The surface that this binder covers on its target, a DUF2384 domain-containing protein from Pseudomonas, is built from helices and neighbouring loops. It mixes aromatic and aliphatic side chains with charged groups and stretches of exposed backbone.

The target sequence is: MRYWIVDGCAEEAGWVRLGIPAQGDALLTLIRAGFPFCILERVGHEFQLTPKQLRERLAIPASTLRRRRQSGRFTPGESDQLFQLVGVLTCVYALFEGDVAQAQAWMGKPMYGLGGRCANDMLGTQVERQALLTLVGQIEHGVLS

The binder is a 63-residue minibinder with two helices and a short tail, and it starts as: SRLDIKNEELKILRVFVYIANYLYDYLEAQGFKDKKAIEAYKIVDNIVKGLRKILRELFIHDN

Structure prediction before any mutation:
Amino acid sequence: MRYWIVDGCAEEAGWVRLGIPAQGDALLTLIRAGFPFCILERVGHEFQLTPKQLRERLAIPASTLRRRRQSGRFTPGESDQLFQLVGVLTCVYALFEGDVAQAQAWMGKPMYGLGGRCANDMLGTQVERQALLTLVGQIEHGVLS
Amino acid sequence: SRLDIKNEELKILRVFVYIANYLYDYLEAQGFKDKKAIEAYKIVDNIVKGLRKILRELFIHDN
Repeated sequence: MRYWIVDGCAEEAGWVRLGIPAQGDALLTLIRAGFPFCILERVGHEFQLTPKQLRERLAIPASTLRRRRQSGRFTPGESDQLFQLVGVLTCVYALFEGDVAQAQAWMGKPMYGLGGRCANDMLGTQVERQALLTLVGQIEHGVLS
Repeated sequence: SRLDIKNEELKILRVFVYIANYLYDYLEAQGFKDKKAIEAYKIVDNIVKGLRKILRELFIHDN
């Protein structure tokens, strides 16, 4: 396999398992409609994260999440956040070649390159997610910052 | 320092990623028939994986 990865770390099969188009008009349409709530449950299963952990990483209040469960759909903004979170988690977990326990342990430790922050605390905004992706890219390909 | 060591490991990794991509592009172009190049790619692939494991640990902040 060539080490150059175009447009993120996730294989299309991983996005298909979650029910999320990886790119294109289908993705844009689904984000605007709002992701079905069941996608959160699939993400939790895929990355072995509890609903509480996912809510905390997405910075979604518990009351808001209850309302989304009842309505059956996220807002477009929440759907975009979930899409971006999935992309980041996929890249981090890929660095550990499917060893979920090691990936999760690593994400809980303070990191050089993140100003001493943990990856788990860098998932709530796109600027933070991009900084984490930059670190992952450095480790994946030997890129200096 | 630890920062200096991390930078050298990143430089070494980048070299091996470059070699891996060169070997893959060569193999693809000749239809994966060169058995020696396949073995060389496997060796380089293992080196890349090993360096990534080292780098994951080197990025852990000790406080």

All structures and outcomes here are computed predictions, and none has been tested by experiment. Each step makes one replacement in the parent, meaning the best design so far.

The N21L variant, altered in the first helix, is predicted to bind less tightly than the parent. The asparagine rests against target R2 and hydrogen-bonds to the backbone of target Y3. Leucine cannot make that bond, and the binder adopts a different pose, with L21 among target L95, F96, W106, L135 and I139. The new hydrophobic group may favor a competing, poorer arrangement.

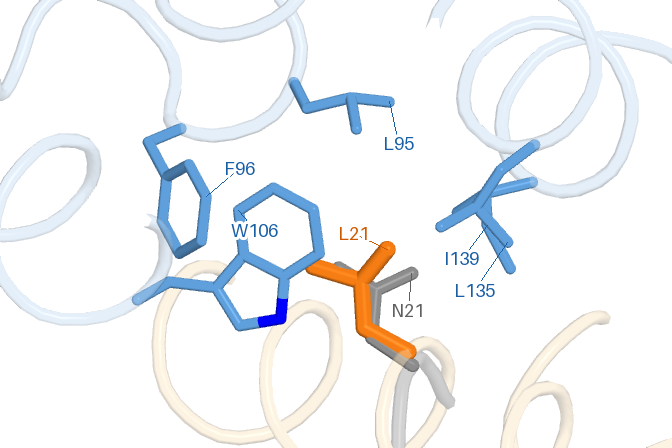
N21L, with the old binder laid onto the new pose, shows the old side chain in gray, the new in orange, and target L95, F96, W106, L135 and I139 in blue. In every panel, a dashed line is a polar contact in that particular model; the discussion ignores those that don't recur across predictions.

Binding with R14G is predicted to improve, and this variant becomes the parent. The first-helix arginine lies against target G142, whereas glycine only grazes the target loop from H141 to L144. Binder L10 and K11 lose some packing on that loop, but L10 gains a backbone hydrogen bond with target V143, and binder K6 reaches target Y112. Removing bulk probably lets the loop settle differently against the helix.

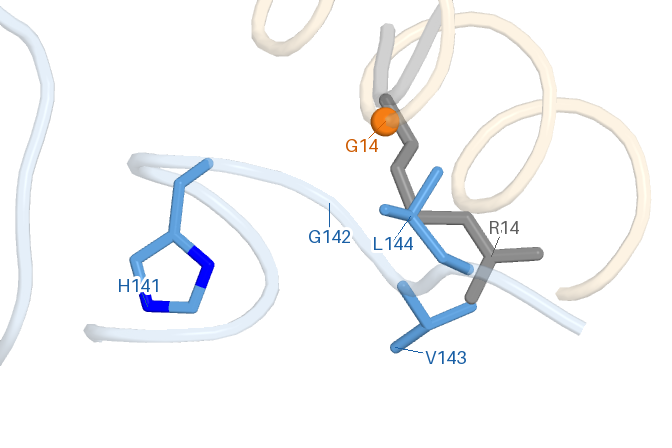
R14G is shown beside target H141, G142, V143 and L144.

R52H, in the second helix, makes predicted binding far weaker. The arginine contacts target Y3 and holds target E140 through both a salt bridge and a hydrogen bond to its backbone. With histidine, which is shorter and mostly uncharged, the binder has no reliable placement, plausibly because these interactions are out of reach.

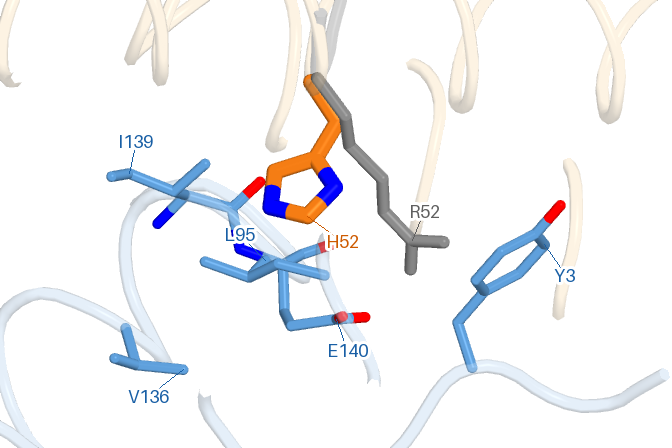
R52H is laid onto the parent's pose near target Y3, L95, I139 and E140.

In this model, L10K appears to leave the binder worse at binding the target. Lysine keeps this first-helix position's contact with target Q138 and its backbone bond with target V143, and also leans on V143. No lost contact explains the decline, though partly burying a charge may be costly.

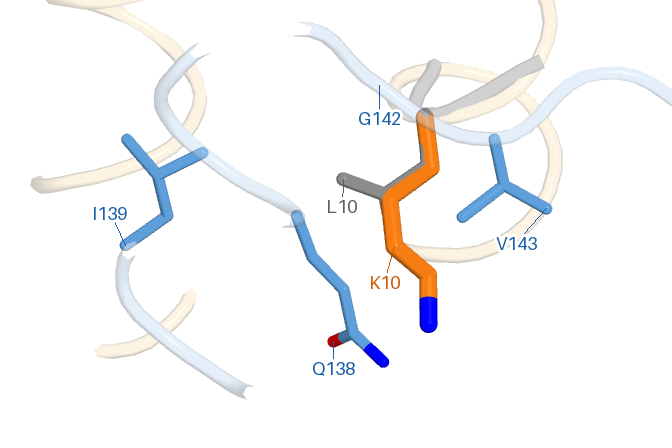
L10K is shown with target Q138, I139, G142 and V143.

The R56H variant is expected to bind far less tightly than the parent. From the second helix, arginine lies across target L95 and F96 and hydrogen-bonds to the L95 backbone, while its own backbone bonds to target W106. The variant's pose is uncertain, and histidine may be too short to span this site.

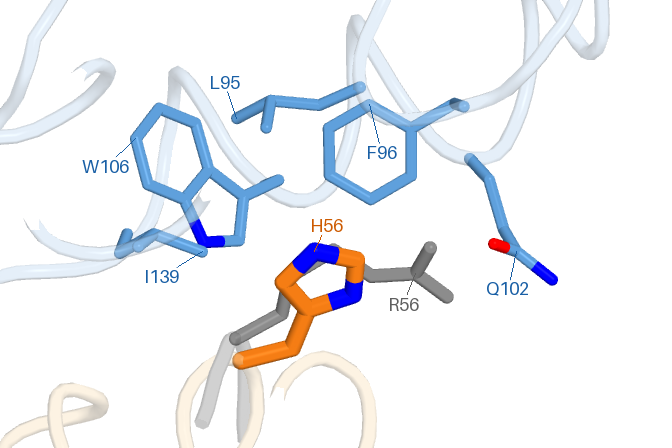
R56H is shown among target L95, F96, Q102, W106 and I139.

Computed binding with R52N worsens sharply, and no dependable pose emerges. Asparagine can form hydrogen bonds but lacks the length and charge that arginine brings to target E140, so polarity alone seems insufficient.

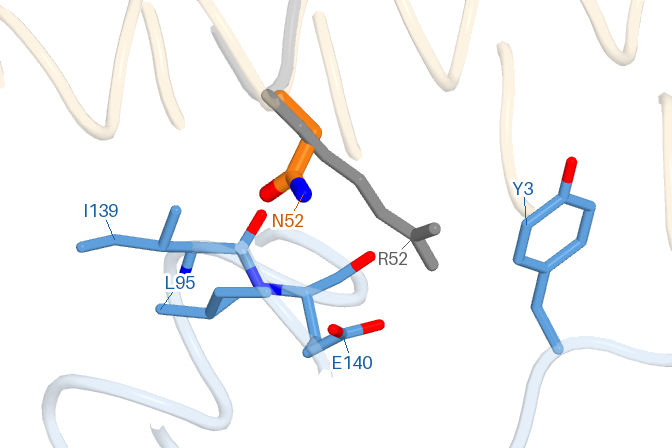
R52N is overlaid on the parent's pose with target Y3, L95, I139 and E140.

K6I makes predicted binding far stronger and joins R14G in the parent. Both side chains meet target Y112 from the first helix, but isoleucine offers the ring a branched, uncharged surface. Binder L3 now also touches Y112, while binder Y41 loses contact with target M1. A better hydrophobic cluster around the target tyrosine is the likely source of the gain.

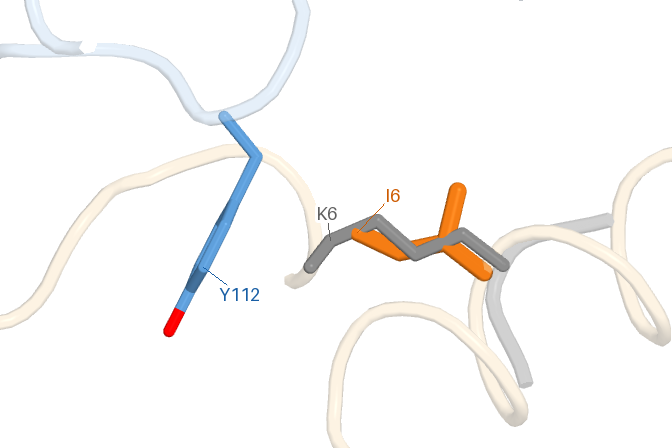
K6I is shown against target Y112.

Tried on this new parent, R52H again appears to leave the modelled binder far worse at binding, with no trustworthy pose. Here the arginine lies against target I139 and E140 and bonds to the E140 backbone without a salt bridge, suggesting that its reach and hydrogen bonding matter beyond charge pairing.

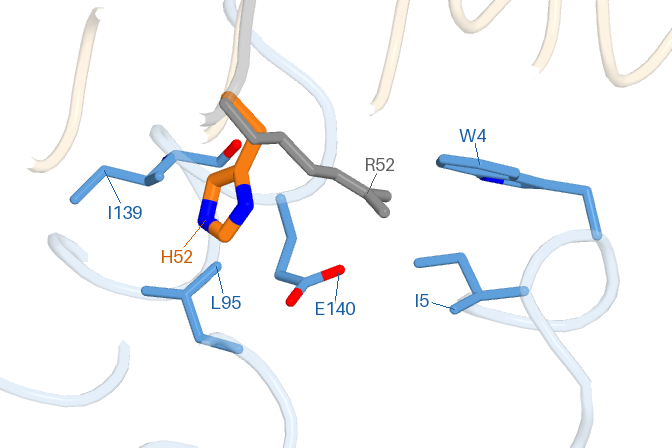
R52H is superimposed on the parent's pose near target W4, L95, I139 and E140.

The F59L variant is predicted to bind less tightly than the parent. At the end of the second helix, leucine preserves the backbone hydrogen bond with target Y112 and the contacts with target L135 and I139. It loses phenylalanine's packing against Y112, so the larger ring seems to fill this hydrophobic site better.

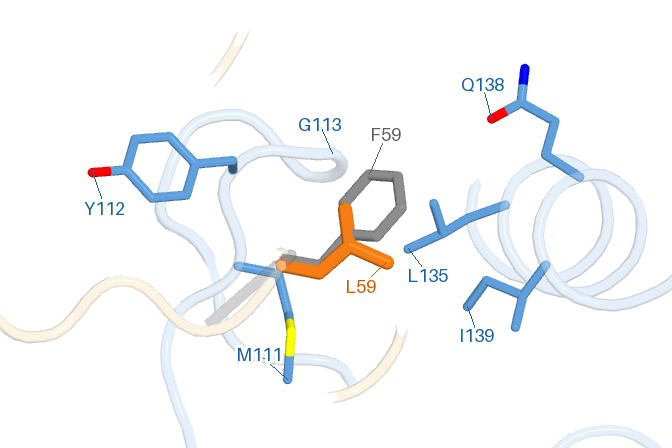
F59L is shown with target M111, Y112, L135 and I139.

Modelled binding with L58K worsens. Either side chain at this second-helix position only brushes target Y112, so the effect may be indirect. Nearby, binder R56 gives up its hydrogen bond to the backbone of target L95 and engages target Q102 and I139, while binder Y41 regains target M1.

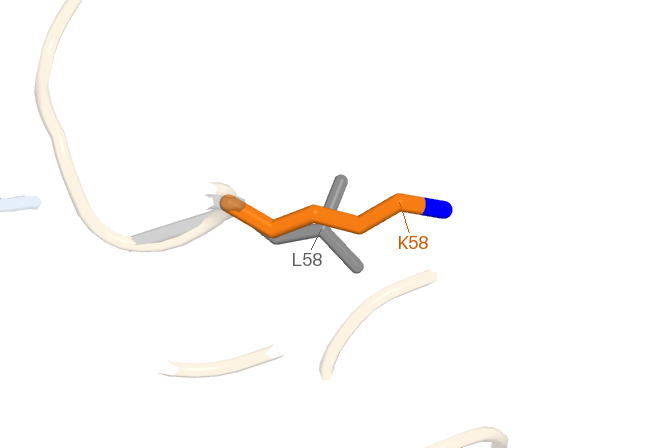
L58K is shown with no target residue near enough to draw.

L13D makes predicted binding far weaker and leaves the pose unresolved. The leucine projects from the first helix onto target I139, H141 and G142. Aspartate would put a charge into that close packing, probably shedding water with little compensation.

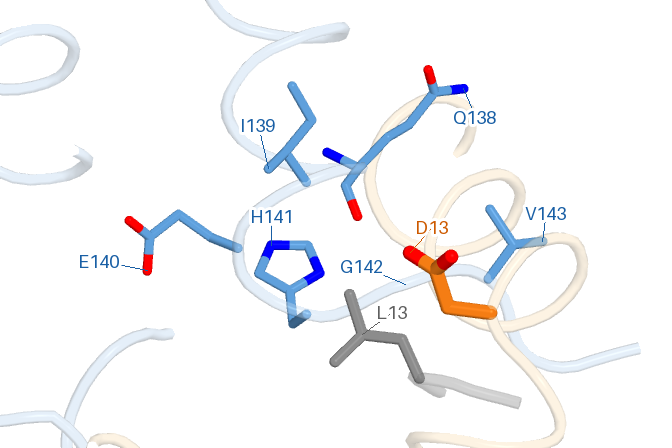
L13D is laid onto the parent's pose beside target I139, E140, H141 and G142.

In the model, K49D appears to leave the binder much worse at binding the target. The second-helix lysine makes only glancing contact with target E97, but aspartate sets a negative charge near that glutamate. Repulsion is the likely cause, which illustrates how a lightly engaged position can still restrict charge.

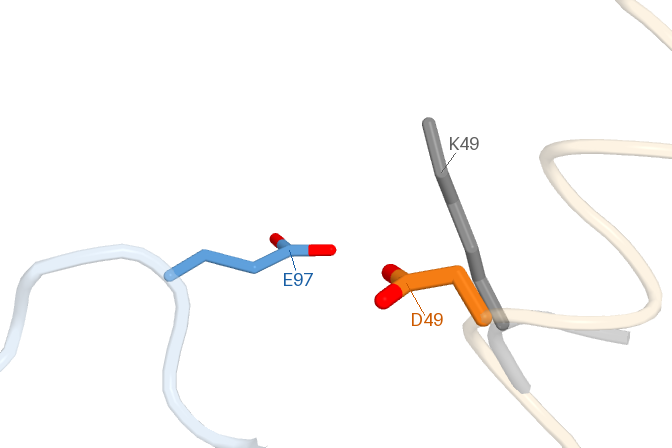
K49D is shown near target E97.

The Y18M variant is expected to bind about as tightly as the parent, which is retained. Tyrosine and methionine both rest on target L144 from the first helix, so this contact does not seem to need a ring.

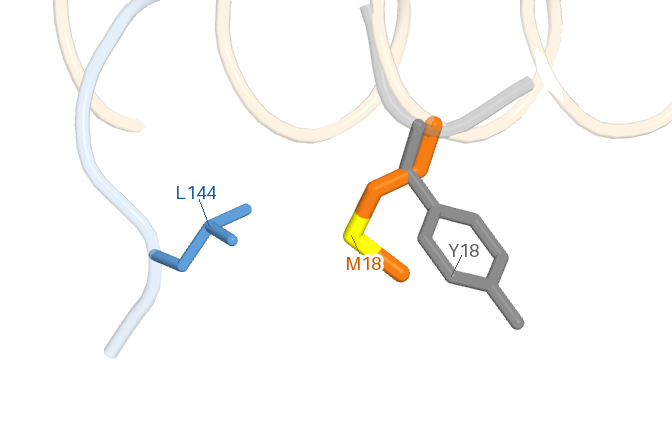
Y18M is shown beside target L144.

Binding with H61I is predicted to improve, and the replacement is carried forward. In the binder's tail, both residues form a backbone hydrogen bond with target P110 and lie against target P110, M111 and Y112. Isoleucine may better match this largely nonpolar patch. A salt bridge also appears between binder K49 and target E97 and may contribute.

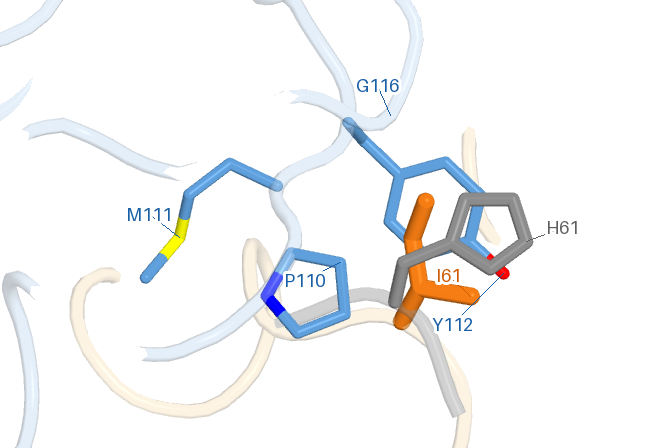
H61I is shown with target P110, M111, Y112 and G116.

R56Y makes computed binding little different, and arginine stays. Tyrosine gives up target L95 but keeps the contact with target F96 and the backbone bond to target W106. It also lies against target W106 and I139 and hydrogen-bonds to target Q102. Unlike histidine, it is apparently long enough to combine packing with a polar contact.

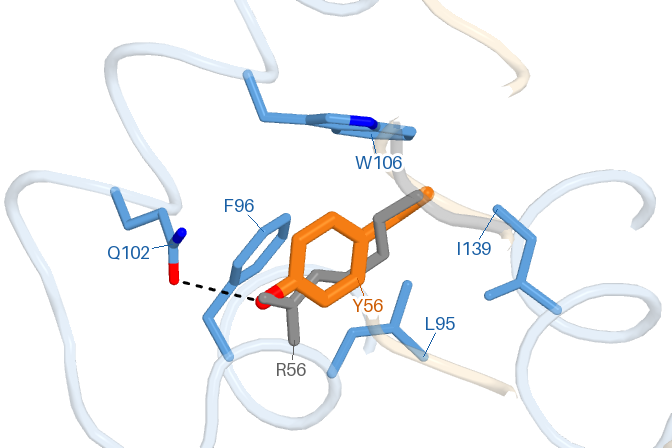
R56Y is shown among target L95, F96, Q102, W106 and I139.

In this model, N21Y appears to leave the binder no better or worse at binding, and it is not kept. In the current parent, the asparagine only skims target Y3 and W4. Tyrosine touches target V6 and hydrogen-bonds to target H141, and binder Y24 meets target W4, yet these additions bring no evident benefit.

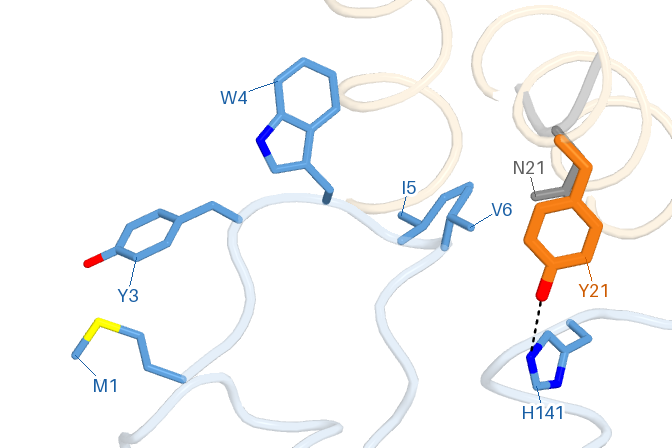
N21Y is shown with target Y3, W4, V6 and H141.

The F59Q variant is predicted to bind less tightly than the parent. Glutamine keeps target L135 and the backbone bond with target Y112, and adds a hydrogen bond to the backbone of target G113. However, packing against target Y112 and I139 disappears, as does binder K49's salt bridge. As with leucine, the ring's coverage seems hard to replace.

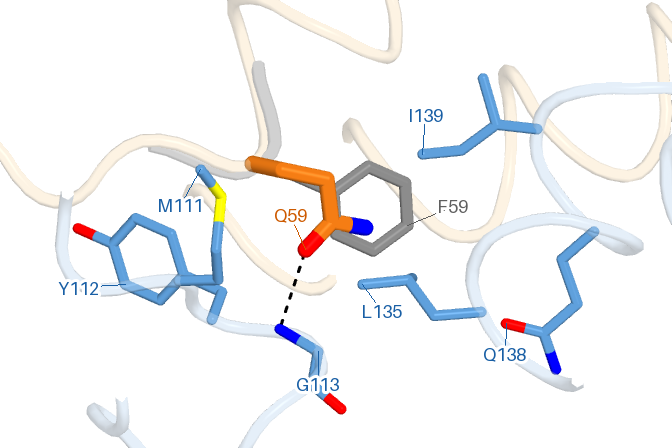
F59Q is shown with target Y112, G113, L135 and I139.

Predicted binding with Y24E holds, and the parent is unchanged. This first-helix position trades contact with target R2 for contact with target M1, suggesting a tolerant edge of the interface.

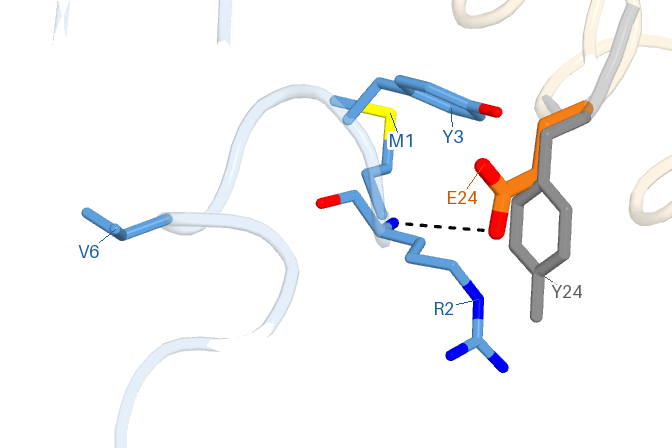
Y24E is shown near target M1, R2, Y3 and V6.

N21F makes no appreciable difference to modelled binding and is not adopted. Asparagine's faint contact with target Y3 and W4 gives way to a ring with no consistent partner, so the position seems to contribute little in this parent.

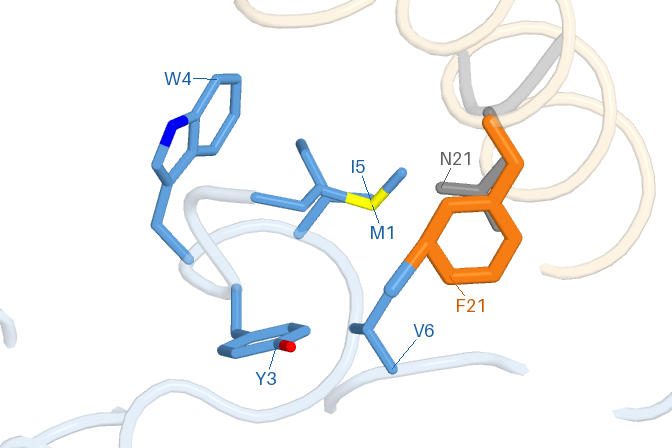
N21F is shown with target M1, Y3, W4, I5 and V6.

The best design overall is R14G+K6I+H61I, which has a confidently modelled interface and is predicted to bind far better than the start.

Its sequence is: SRLDIINEELKILGVFVYIANYLYDYLEAQGFKDKKAIEAYKIVDNIVKGLRKILRELFIIDN

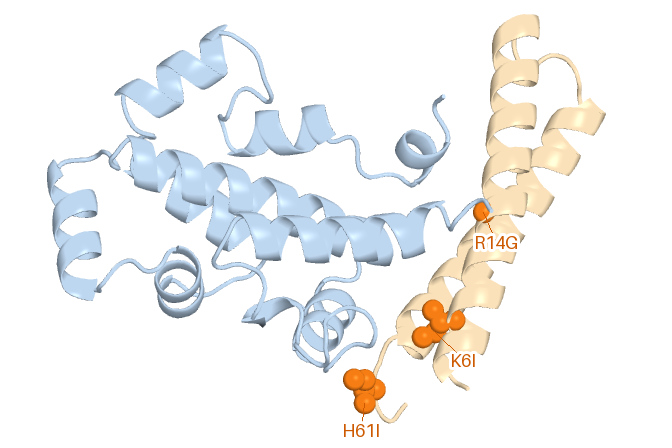
The final complex shows the target in pale blue and the binder in pale orange, with R14G, K6I and H61I as orange spheres.

The predictions favor a binder that surrounds target Y112 with nonpolar side chains: isoleucine at binder positions 6 and 61, and phenylalanine at 59, which also reaches target L135 and I139. Along the target segment from Q138 to L144, they favor leucine at binder positions 10 and 13, and glycine over arginine at 14. Backbone hydrogen bonds with target P110, Y112 and V143 accompany this packing.

On the binder's second helix, the preference is for long side chains with polar tips: arginine at 52 for target E140, arginine or tyrosine at 56 beside target F96 and W106, and lysine at 49 facing target E97. Binder positions 18 and 24 tolerate the replacements tried, and 21 accepts aromatic rings, although leucine there shifts the starting design's pose and weakens its predicted binding. The predictions argue against aspartate at 13 or 49, lysine at 10 or 58, shorter side chains at 52, histidine at 56, and loss of the ring at 59.